User: The target is the DNA repair protein RadC from an unclassified Oribacterium, possibly just one domain of it.

Target sequence: MYEIKEARIQLREGLPLYSSKAIKGSKDVAKLLMSEMAKLDRENIWALNLDNKLKVINYTVVAIGSIDSAPCRNADVFKAAILSNAKGIILAHNHPSGDPEPSKYDFEVTESLIASGKLLGIQVLDHLVIGNKKYYSFNEEHPEMF

Starting minibinder: SKALTPEEFARYERIAERAKVAVDEARARGGEGVDPALKAELSRGLADAQIRILQVLDDAGHLPEETAQLLKRLRRLHHELMAQ

Folding the sequences together gives this model.
């Protein structure tokens, strides 16, 4: 007979992000993420998990690859937020083309995440699309969604 | 799957009740909080339940009212427990 251990999902050591301050708006998020995400050669979907003071607790890489081939499931986005007792999340993904214009899928994902966040009491604060030295913020362009 | 099984639903209700008892007892004692080992166990159970229900929502596109109410209770108790 052998021990069967519980597996726990934890953030693995990877490239760190450094911030000393709370997020006050989309520009703060863009500054935090631009240097790391704009250079990625494939689409990445990241989630920042925030505490009740809007400081980033941690981040997760939710998906890598074409956004239309790997649907962004709410359970996958919110898992680390739930485990970290986060009060909010910010979703971000990059366009390797450099053009941050959101797709139809990006709108649908944003709407779905906001609805799920309301059920969980975890506020979806924004969704950013990172391009080359440019970004699109759903909260800036469509504050009524939030 | 598209719904919680009756067994899953009952198990998550028991986790919620255990968490409620632990929080209520810690508040009655004032100052010491929940035993760290019990807190870790209950926090994990509450988190797993919330994640599972969110998977049901992803698969089914909706939640039955009783499951949505269970999710709300689990979420609230999770926050309360972590404060202890």
């Amino acid at each position: 007979m052998y021990e069967i251990k519980e597996a726990r999902i934890q953030l693995r050591e990877g490239l760190p992000l450094y911030s000393s301050k709370a997020i006050k708006g989309s520009k703060d998020v863009a500054k935090l993420l631009m240097s790391e995400m704009a250079k990625l050669d494939r689409e990445n979907i990241w989630a920042l998990n925030l505490d009740n003071k809007l400081k980033v607790i941690n981040y997760t890489v939710v998906a890598i690859g074409s956004i239309d081939s790997a649907p962004c499931r709410n359970a996958d986005v919110f898992k680390a937020a739930i485990l970290s007792n986060a009060k909010g999340i910010i979703l971000a993904h990059n366009h390797p083309s450099g053009d941050p214009e959101p797709s139809k899928y990006d709108f649908e994902v944003t709407e779905s995440l906001i609805a799920s966040g309301k059920l969980l009491g975890i506020q979806v604060l924004d969704h950013l699309v990172i391009g080359n030295k440019k970004y699109y913020s759903f909260n800036e362009e469509h504050p009524e969604m939030f | 799957s598209k719904a919680l099984t009756p067994e899953e639903f009952a198990r998550y209700e028991r986790i919620a009740e255990r968490a409620k008892v632990a929080v209520d007892e810690a508040r009655a004692r004032g100052g010491e909080g929940v035993d760290p080992a019990l807190k870790a166990e209950l926090s994990r159970g509450l988190a797993d339940a919330q994640i599972r229900i969110l998977q049901v929502l992803d698969d089914a596109g909706h939640l039955p009212e009783e499951t949505a109410q269970l999710l709300k209770r689990l979420r609230r108790l999770h926050h309360e427990l972590m404060a202890q």

Reply: All structures and effects on binding described here come from a prediction model, not from laboratory measurements.

User: What happens when the binder's second helix takes Arg44 to Asn and Asp58 to Gln?

Reply: The design ranks far worse, so the start remains the parent sequence. Arg44 forms a salt bridge with the target's Glu6, which neutral Asn loses. Asp58 hydrogen-bonds to the target's Asn74 and to the backbone of Asn74 and Ala75; the longer Gln bonds to the backbone of Cys72 and Asn74 instead. Either substitution could be responsible.

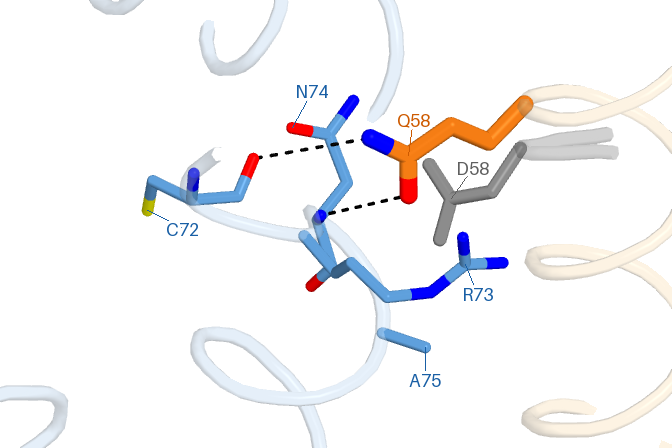
Asp58 to Gln near the target's Cys72, Arg73, Asn74 and Ala75, with the old side chain gray, the new one orange and target residues blue. Each close-up shows one of several predicted models, with close polar atoms joined by dashes; the text goes by what most predictions agree on, which may be fewer bonds.

User: How about Ala3 to Ser with Arg11 to Glu?

Reply: This ranks better and becomes the parent sequence. Binder position 3 lies in the opening loop and position 11 in the first helix. Neither holds a steady contact with the target before or after, so the contacts do not explain the gain.

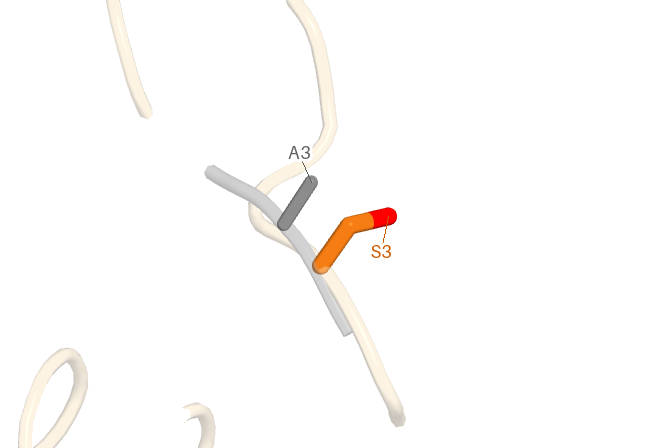
Ala3 to Ser, with no target residue close enough to be drawn.

User: What does Leu54 to Asp do?

Reply: The binder is far less likely to bind, by the model, which finds no reliable placement for it. Leu54, in the second helix, rests against the target's Ala75, Phe78 and Leu120. Burying a carboxylate in that nonpolar patch would mean stripping away its water with little in return, which probably explains the drop.

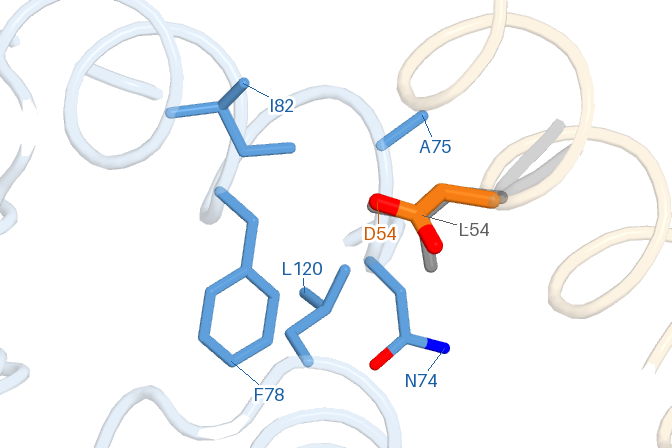
Leu54 to Asp, laid onto the parent's pose, near the target's Ala75, Phe78 and Leu120.

User: And in the third helix, Arg75 to Leu with Met82 to Phe?

Reply: That pair ranks lower. The binder's Arg75 lies against the target's Leu120 and Ile122 and hydrogen-bonds to the Leu120 backbone, whereas Leu keeps only the packing on Leu120. Phe82 meets the target's Asn85 as Met does. Elsewhere, binder Asp58 loses its salt bridge with target Arg73, and binder Leu71 leaves Leu120. The cost cannot be assigned to one substitution.

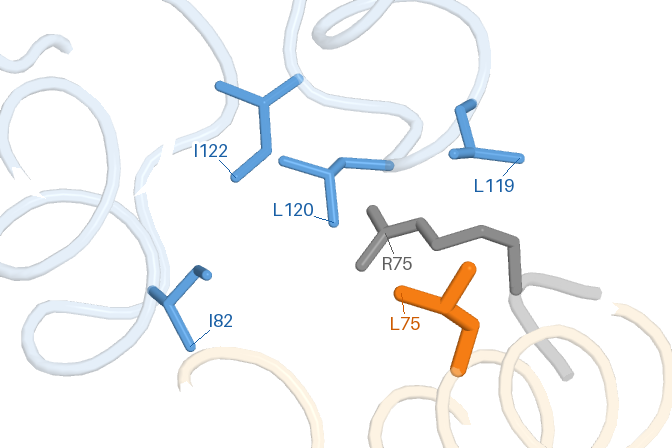
Arg75 to Leu near the target's Leu119, Leu120 and Ile122.

User: Suppose the step is Gln50 to Tyr and His79 to Phe.

Reply: It is predicted to bind far worse. In the second helix, Tyr50 leans on the target's Ile82 as Gln does. In the third, His79 hydrogen-bonds to the target's Lys87, but Phe has no polar side-chain atoms and only grazes it. Binder Met82 also leaves target Asn85. The lost hydrogen bond may matter, though the bulk of Tyr could too.

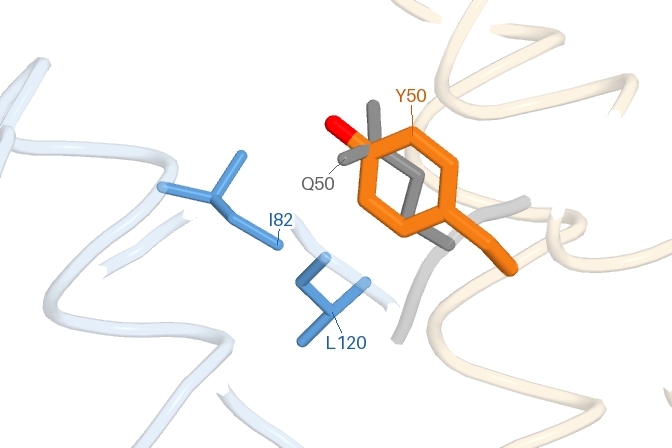
Gln50 to Tyr near the target's Ile82 and Leu120.

User: What about Leu54 to Phe together with Asp58 to Tyr?

Reply: The result ranks far lower. Phe54 still covers the target's nonpolar patch and reaches Asn74 too. Tyr58, however, makes no lasting contact, giving up Asp's salt bridge with target Arg73 and its hydrogen bonds to Asn74 and Ala75. Binder Asp59 loses its own bridge to Arg73. Dismantling this polar anchor is a plausible cause, although Phe may contribute.

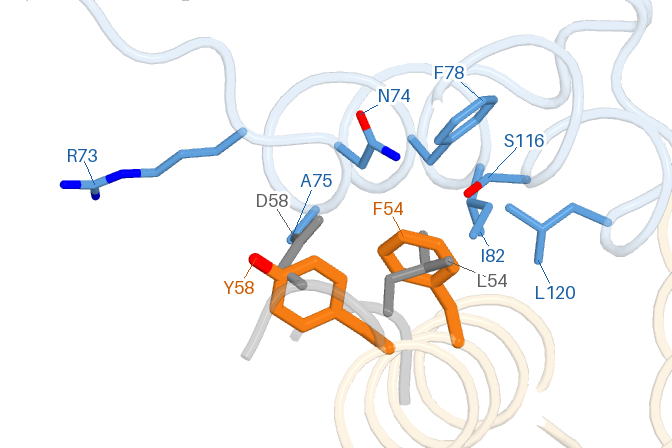
Leu54 to Phe and Asp58 to Tyr near the target's Arg73, Asn74, Ala75, Phe78 and Leu120.

User: How do Leu57 to Ser and Arg75 to Glu fare?

Reply: They rank far worse. Binder position 57, in the second helix, only brushes the target's Leu119 with either side chain. Glu75 stays against target Leu120 but lacks Arg's backbone hydrogen bond and its reach to Ile122. Binder Leu54 also loses its whole nonpolar patch, while Asp48 gains a salt bridge with target Lys79, suggesting that the binder shifts away from its central contact.

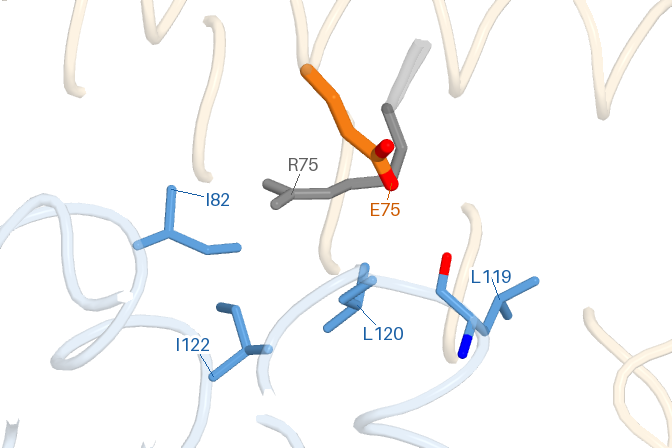
Arg75 to Glu near the target's Leu119, Leu120 and Ile122.

User: What comes of Ile51 to Ala on its own?

Reply: By the model, the design is far less likely to bind. Ile51, in the second helix, lies against the target's Lys79, and Ala still touches it. In the third helix, though, Leu71 parts from target Leu120 and Met82 from target Asn85. The larger Ile may be needed to seat the binder so that both helices engage.

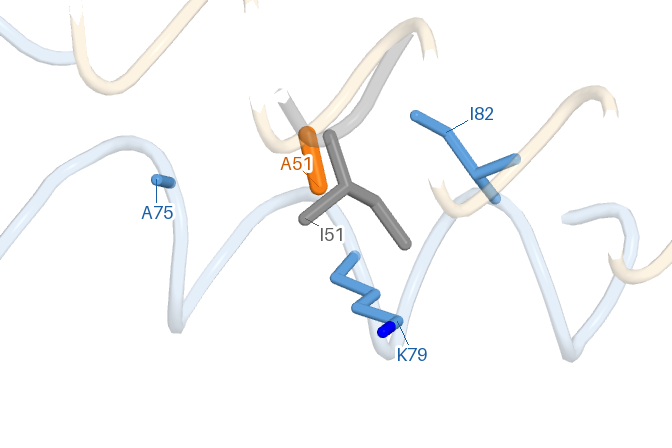
Ile51 to Ala near the target's Ala75, Lys79 and Ile82.

User: And Gln50 to Leu with Asp58 to Gln?

Reply: This step ranks far lower. Leu50 keeps the target's Ile82 and adds Leu120. Gln58 retains a hydrogen bond to the target's Asn74 backbone, but loses the Arg73 salt bridge and the bonds to Ala75 and the Asn74 side chain. The short, charged Asp seems better suited here, though Gln58 again comes with another substitution.

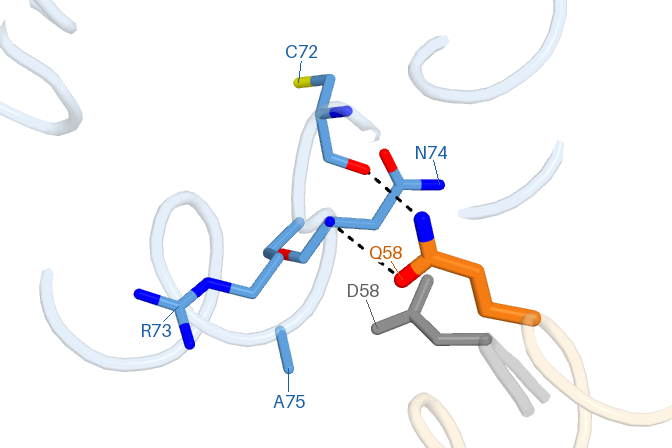
Asp58 to Gln near the target's Arg73, Asn74 and Ala75.

User: What is the effect of Leu54 to Ile and Gln55 to Ala?

Reply: The design ranks about the same, and the parent sequence stays. Ile54 holds the target's Ala75 and Leu120 and trades Phe78 for Asn74. Neighboring binder position 55 only skims target Arg73 and Ala75 either way. A branched hydrocarbon of Leu's size appears acceptable, even though binder Asp58 loses its salt bridge and Leu71 its contact with Leu120.

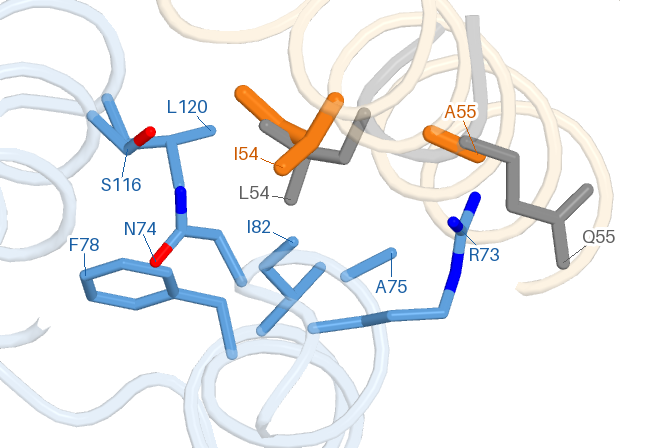
Leu54 to Ile and Gln55 to Ala near the target's Arg73, Asn74, Ala75, Phe78 and Leu120.

User: How about Gln50 to Arg with Leu54 to Met?

Reply: The pair is predicted to bind far worse, with no trustworthy arrangement of the complex. Arg brings a positive charge to where Gln meets the target's nonpolar Ile82. Met is hydrophobic but unbranched and flexible, and may fit Leu54's patch less snugly. There are no new contacts to distinguish these explanations.

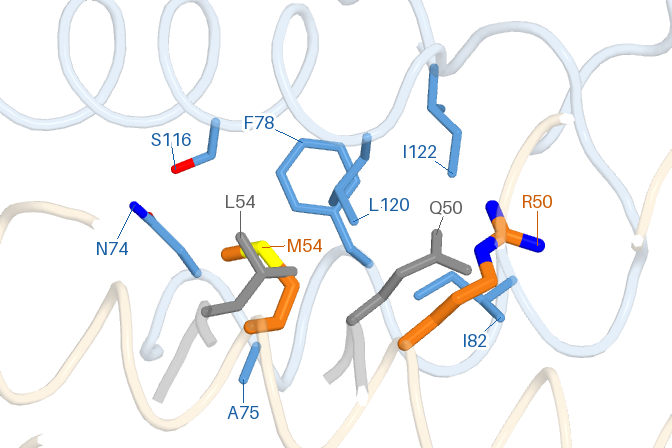
Leu54 to Met and Gln50 to Arg near the target's Ala75, Phe78, Ile82 and Leu120.

User: What does Leu54 to His give?

Reply: It ranks far worse, and the model cannot place the binder with confidence. His offers a flat, polar ring where Leu meets the target's Ala75, Phe78 and Leu120. Its nitrogens would probably lack hydrogen-bond partners there, so this site seems to reject polarity even without a full charge.

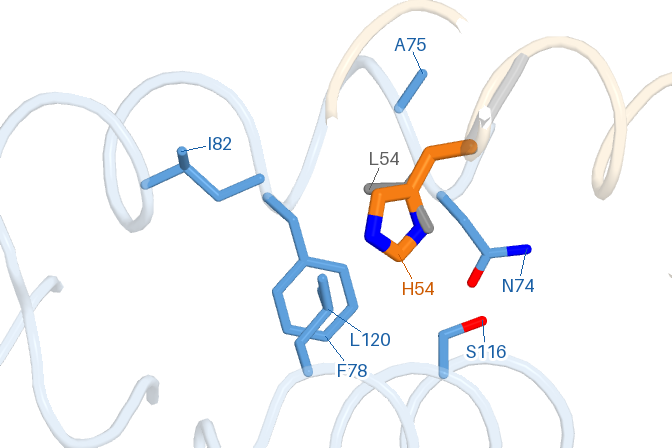
Leu54 to His, laid onto the parent's pose, near the target's Ala75, Phe78 and Leu120.

User: And Leu54 to Lys with Arg75 to Val?

Reply: That design is far less likely to bind, by the model, and has no dependable pose. Lys would carry a charge into the target's nonpolar patch, a likely problem given the result with Asp. Val cannot reproduce Arg75's hydrogen bond to target Leu120 and is a poorer helix former, but its own effect is unknown.

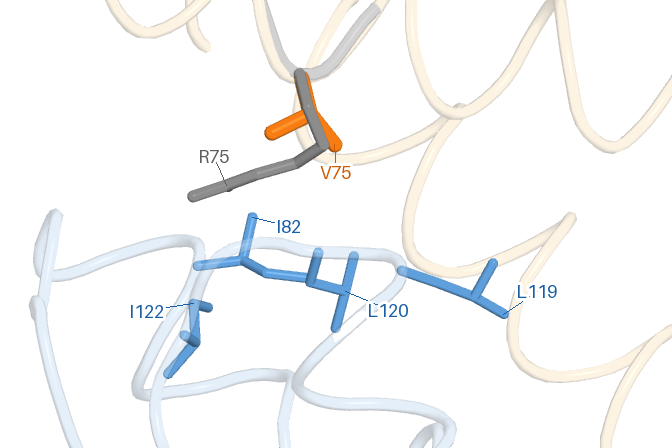
Arg75 to Val, laid onto the parent's pose, near the target's Leu119, Leu120 and Ile122.

User: What happens with Gln50 to Tyr and Arg75 to Gln?

Reply: The design ranks far lower, and its placement is uncertain. The parent's side chains here meet the target's Ile82, Leu120 and Ile122, but their replacements cannot be mapped. Tyr50 appears in an earlier unfavorable pair, so a bulky ring beside Ile82 is suspect, without clearing Gln75.

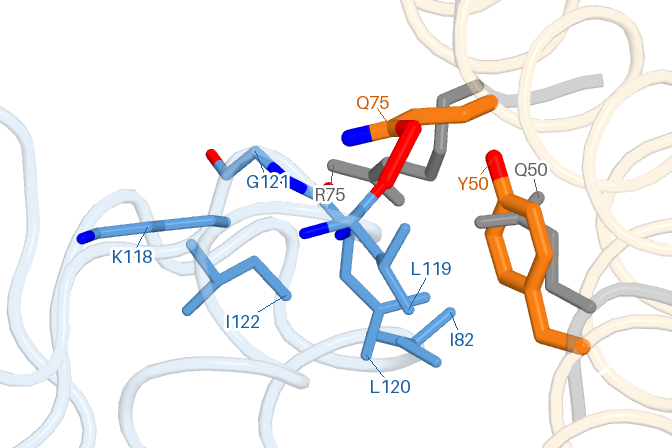
Arg75 to Gln and Gln50 to Tyr near the target's Ile82, Leu120 and Ile122.

User: What about Arg75 to Ala alone?

Reply: It is predicted to bind better and becomes the parent sequence. The binder's new Ala75 still touches target Leu120, while giving up Arg's hydrogen bond and the contact with Ile122. Its third-helix neighbors gain: Lys72 meets target Leu119, His78 meets Ile82, and His79 hydrogen-bonds to the Leu120 backbone. A small, helix-favoring residue probably lets this helix settle closer. Arg's hydrogen bond appears dispensable, so its loss alone is unlikely to explain the earlier drops.

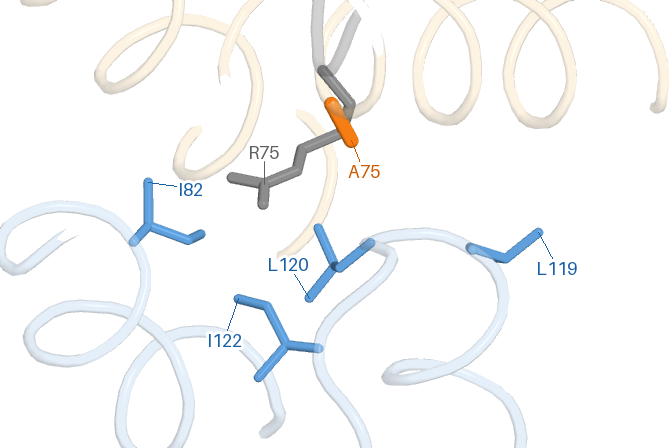
Arg75 to Ala near the target's Ile82, Leu119, Leu120 and Ile122.

User: How does the binder fare with Leu71 to Val and Ala75 to Leu?

Reply: It ranks far worse. The binder's Leu71 spans the target's Leu119 and Leu120, while the shorter Val reaches only Leu120. Leu75 lies against target Gly121 and Ile122 instead of Leu120. Binder His78 loses Ile82, and His79 loses its bond to the Leu120 backbone. This fits the idea that bulk at 75 props the helix away, though Val71 may share the cost.

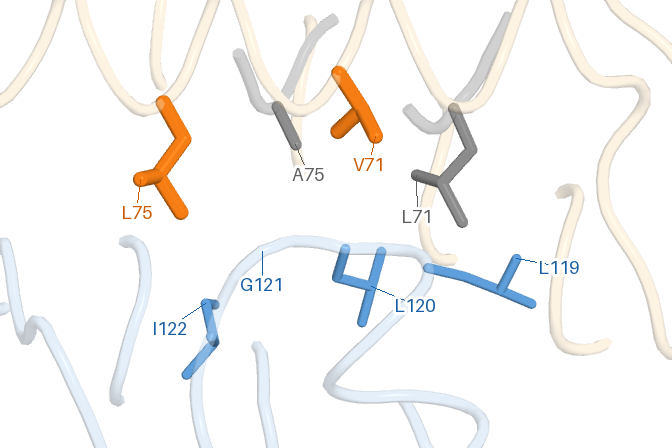
Ala75 to Leu and Leu71 to Val near the target's Leu119, Leu120, Gly121 and Ile122.

User: And Gln55 to Trp with His78 to Val?

Reply: This pair ranks lower. Trp55 turns a glancing contact with the target's Ala75 into real packing. Val78, however, loses His's contact with target Ile82 and only brushes Asn85, and binder His79 no longer bonds to the Leu120 backbone. A looser third helix may outweigh whatever Trp adds.

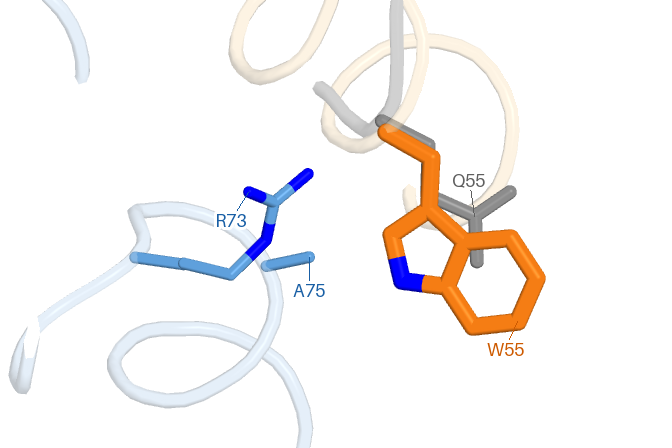
Gln55 to Trp near the target's Arg73 and Ala75.

User: What do Leu57 to Tyr and Leu71 to Phe do?

Reply: The design is predicted to bind far worse. Tyr57, like Leu, stays at the fringe near the target's Asn74 and Ser116. Phe71 keeps the target's Leu119 and Leu120, and binder Gln50 even gains Leu120. The contacts do not account for the drop, though the larger rings might strain the binder's own packing.

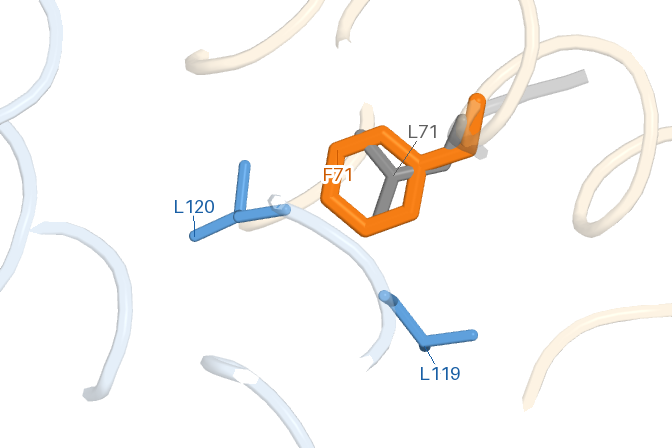
Leu71 to Phe near the target's Leu119 and Leu120.

User: What about Leu54 to His in the current parent sequence?

Reply: Again it ranks far lower, with no credible pose. Leu54 here sits against the target's Asn74, Ala75, Phe78 and Leu120. The added third-helix contacts apparently cannot make up for a polar ring in this mostly nonpolar site.

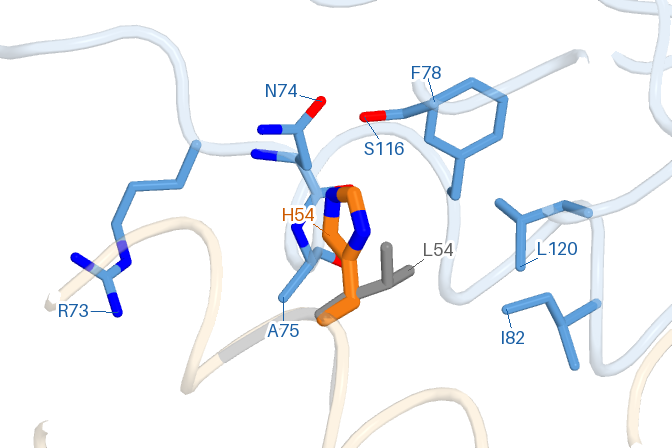
Leu54 to His, laid onto the parent's pose, near the target's Asn74, Ala75, Phe78 and Leu120.

User: Which design is best overall?

Reply: The one carrying Ala3 to Ser, Arg11 to Glu and Arg75 to Ala. It ranks far better than the start, and its interface is predicted with confidence.

Final sequence: SKSLTPEEFAEYERIAERAKVAVDEARARGGEGVDPALKAELSRGLADAQIRILQVLDDAGHLPEETAQLLKRLARLHHELMAQ

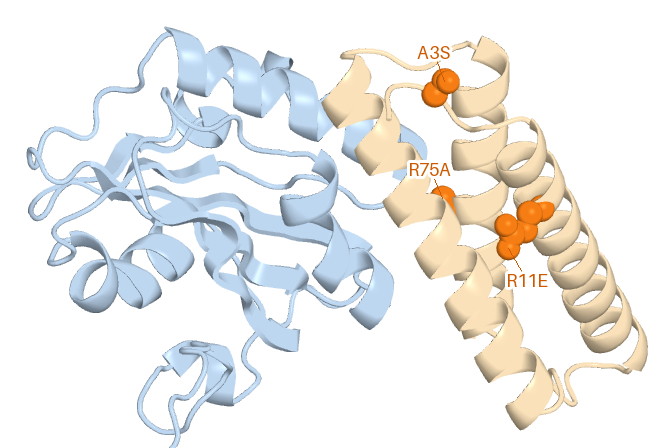
The final complex, with the target pale blue, the binder pale orange and side chains that differ from the start as orange spheres.

User: What does this target want from a binder?

Reply: The predictions favor a nonpolar center with polar anchors, carried by the second and third helices. Binder position 54 needs a branched hydrocarbon, Leu or possibly Ile, for the target's patch around Ala75, Phe78 and Leu120. Ile51 is preferred over Ala against target Lys79. Asp58 suits the target's Arg73, Asn74 and Ala75 backbone, with Asp59 also pairing with Arg73.

In the third helix, the predictions favor small Ala at 75 against target Leu120. The best design surrounds it with Leu71 on the target's Leu119 and Leu120, Lys72 on Leu119, His78 on Ile82, Met82 on Asn85, and His79 hydrogen-bonding to Lys87 and nearby backbone. Ser3 and Glu11 help as a pair, for reasons the contacts do not show.

The clearest things to avoid are polar or charged residues at binder position 54, trimming 51 to Ala, and returning 75 to Arg. Replacing Gln50, Leu57, Asp58, Leu71, His78 or His79 also accompanies worse predictions, but always alongside another substitution, so those preferences are less certain.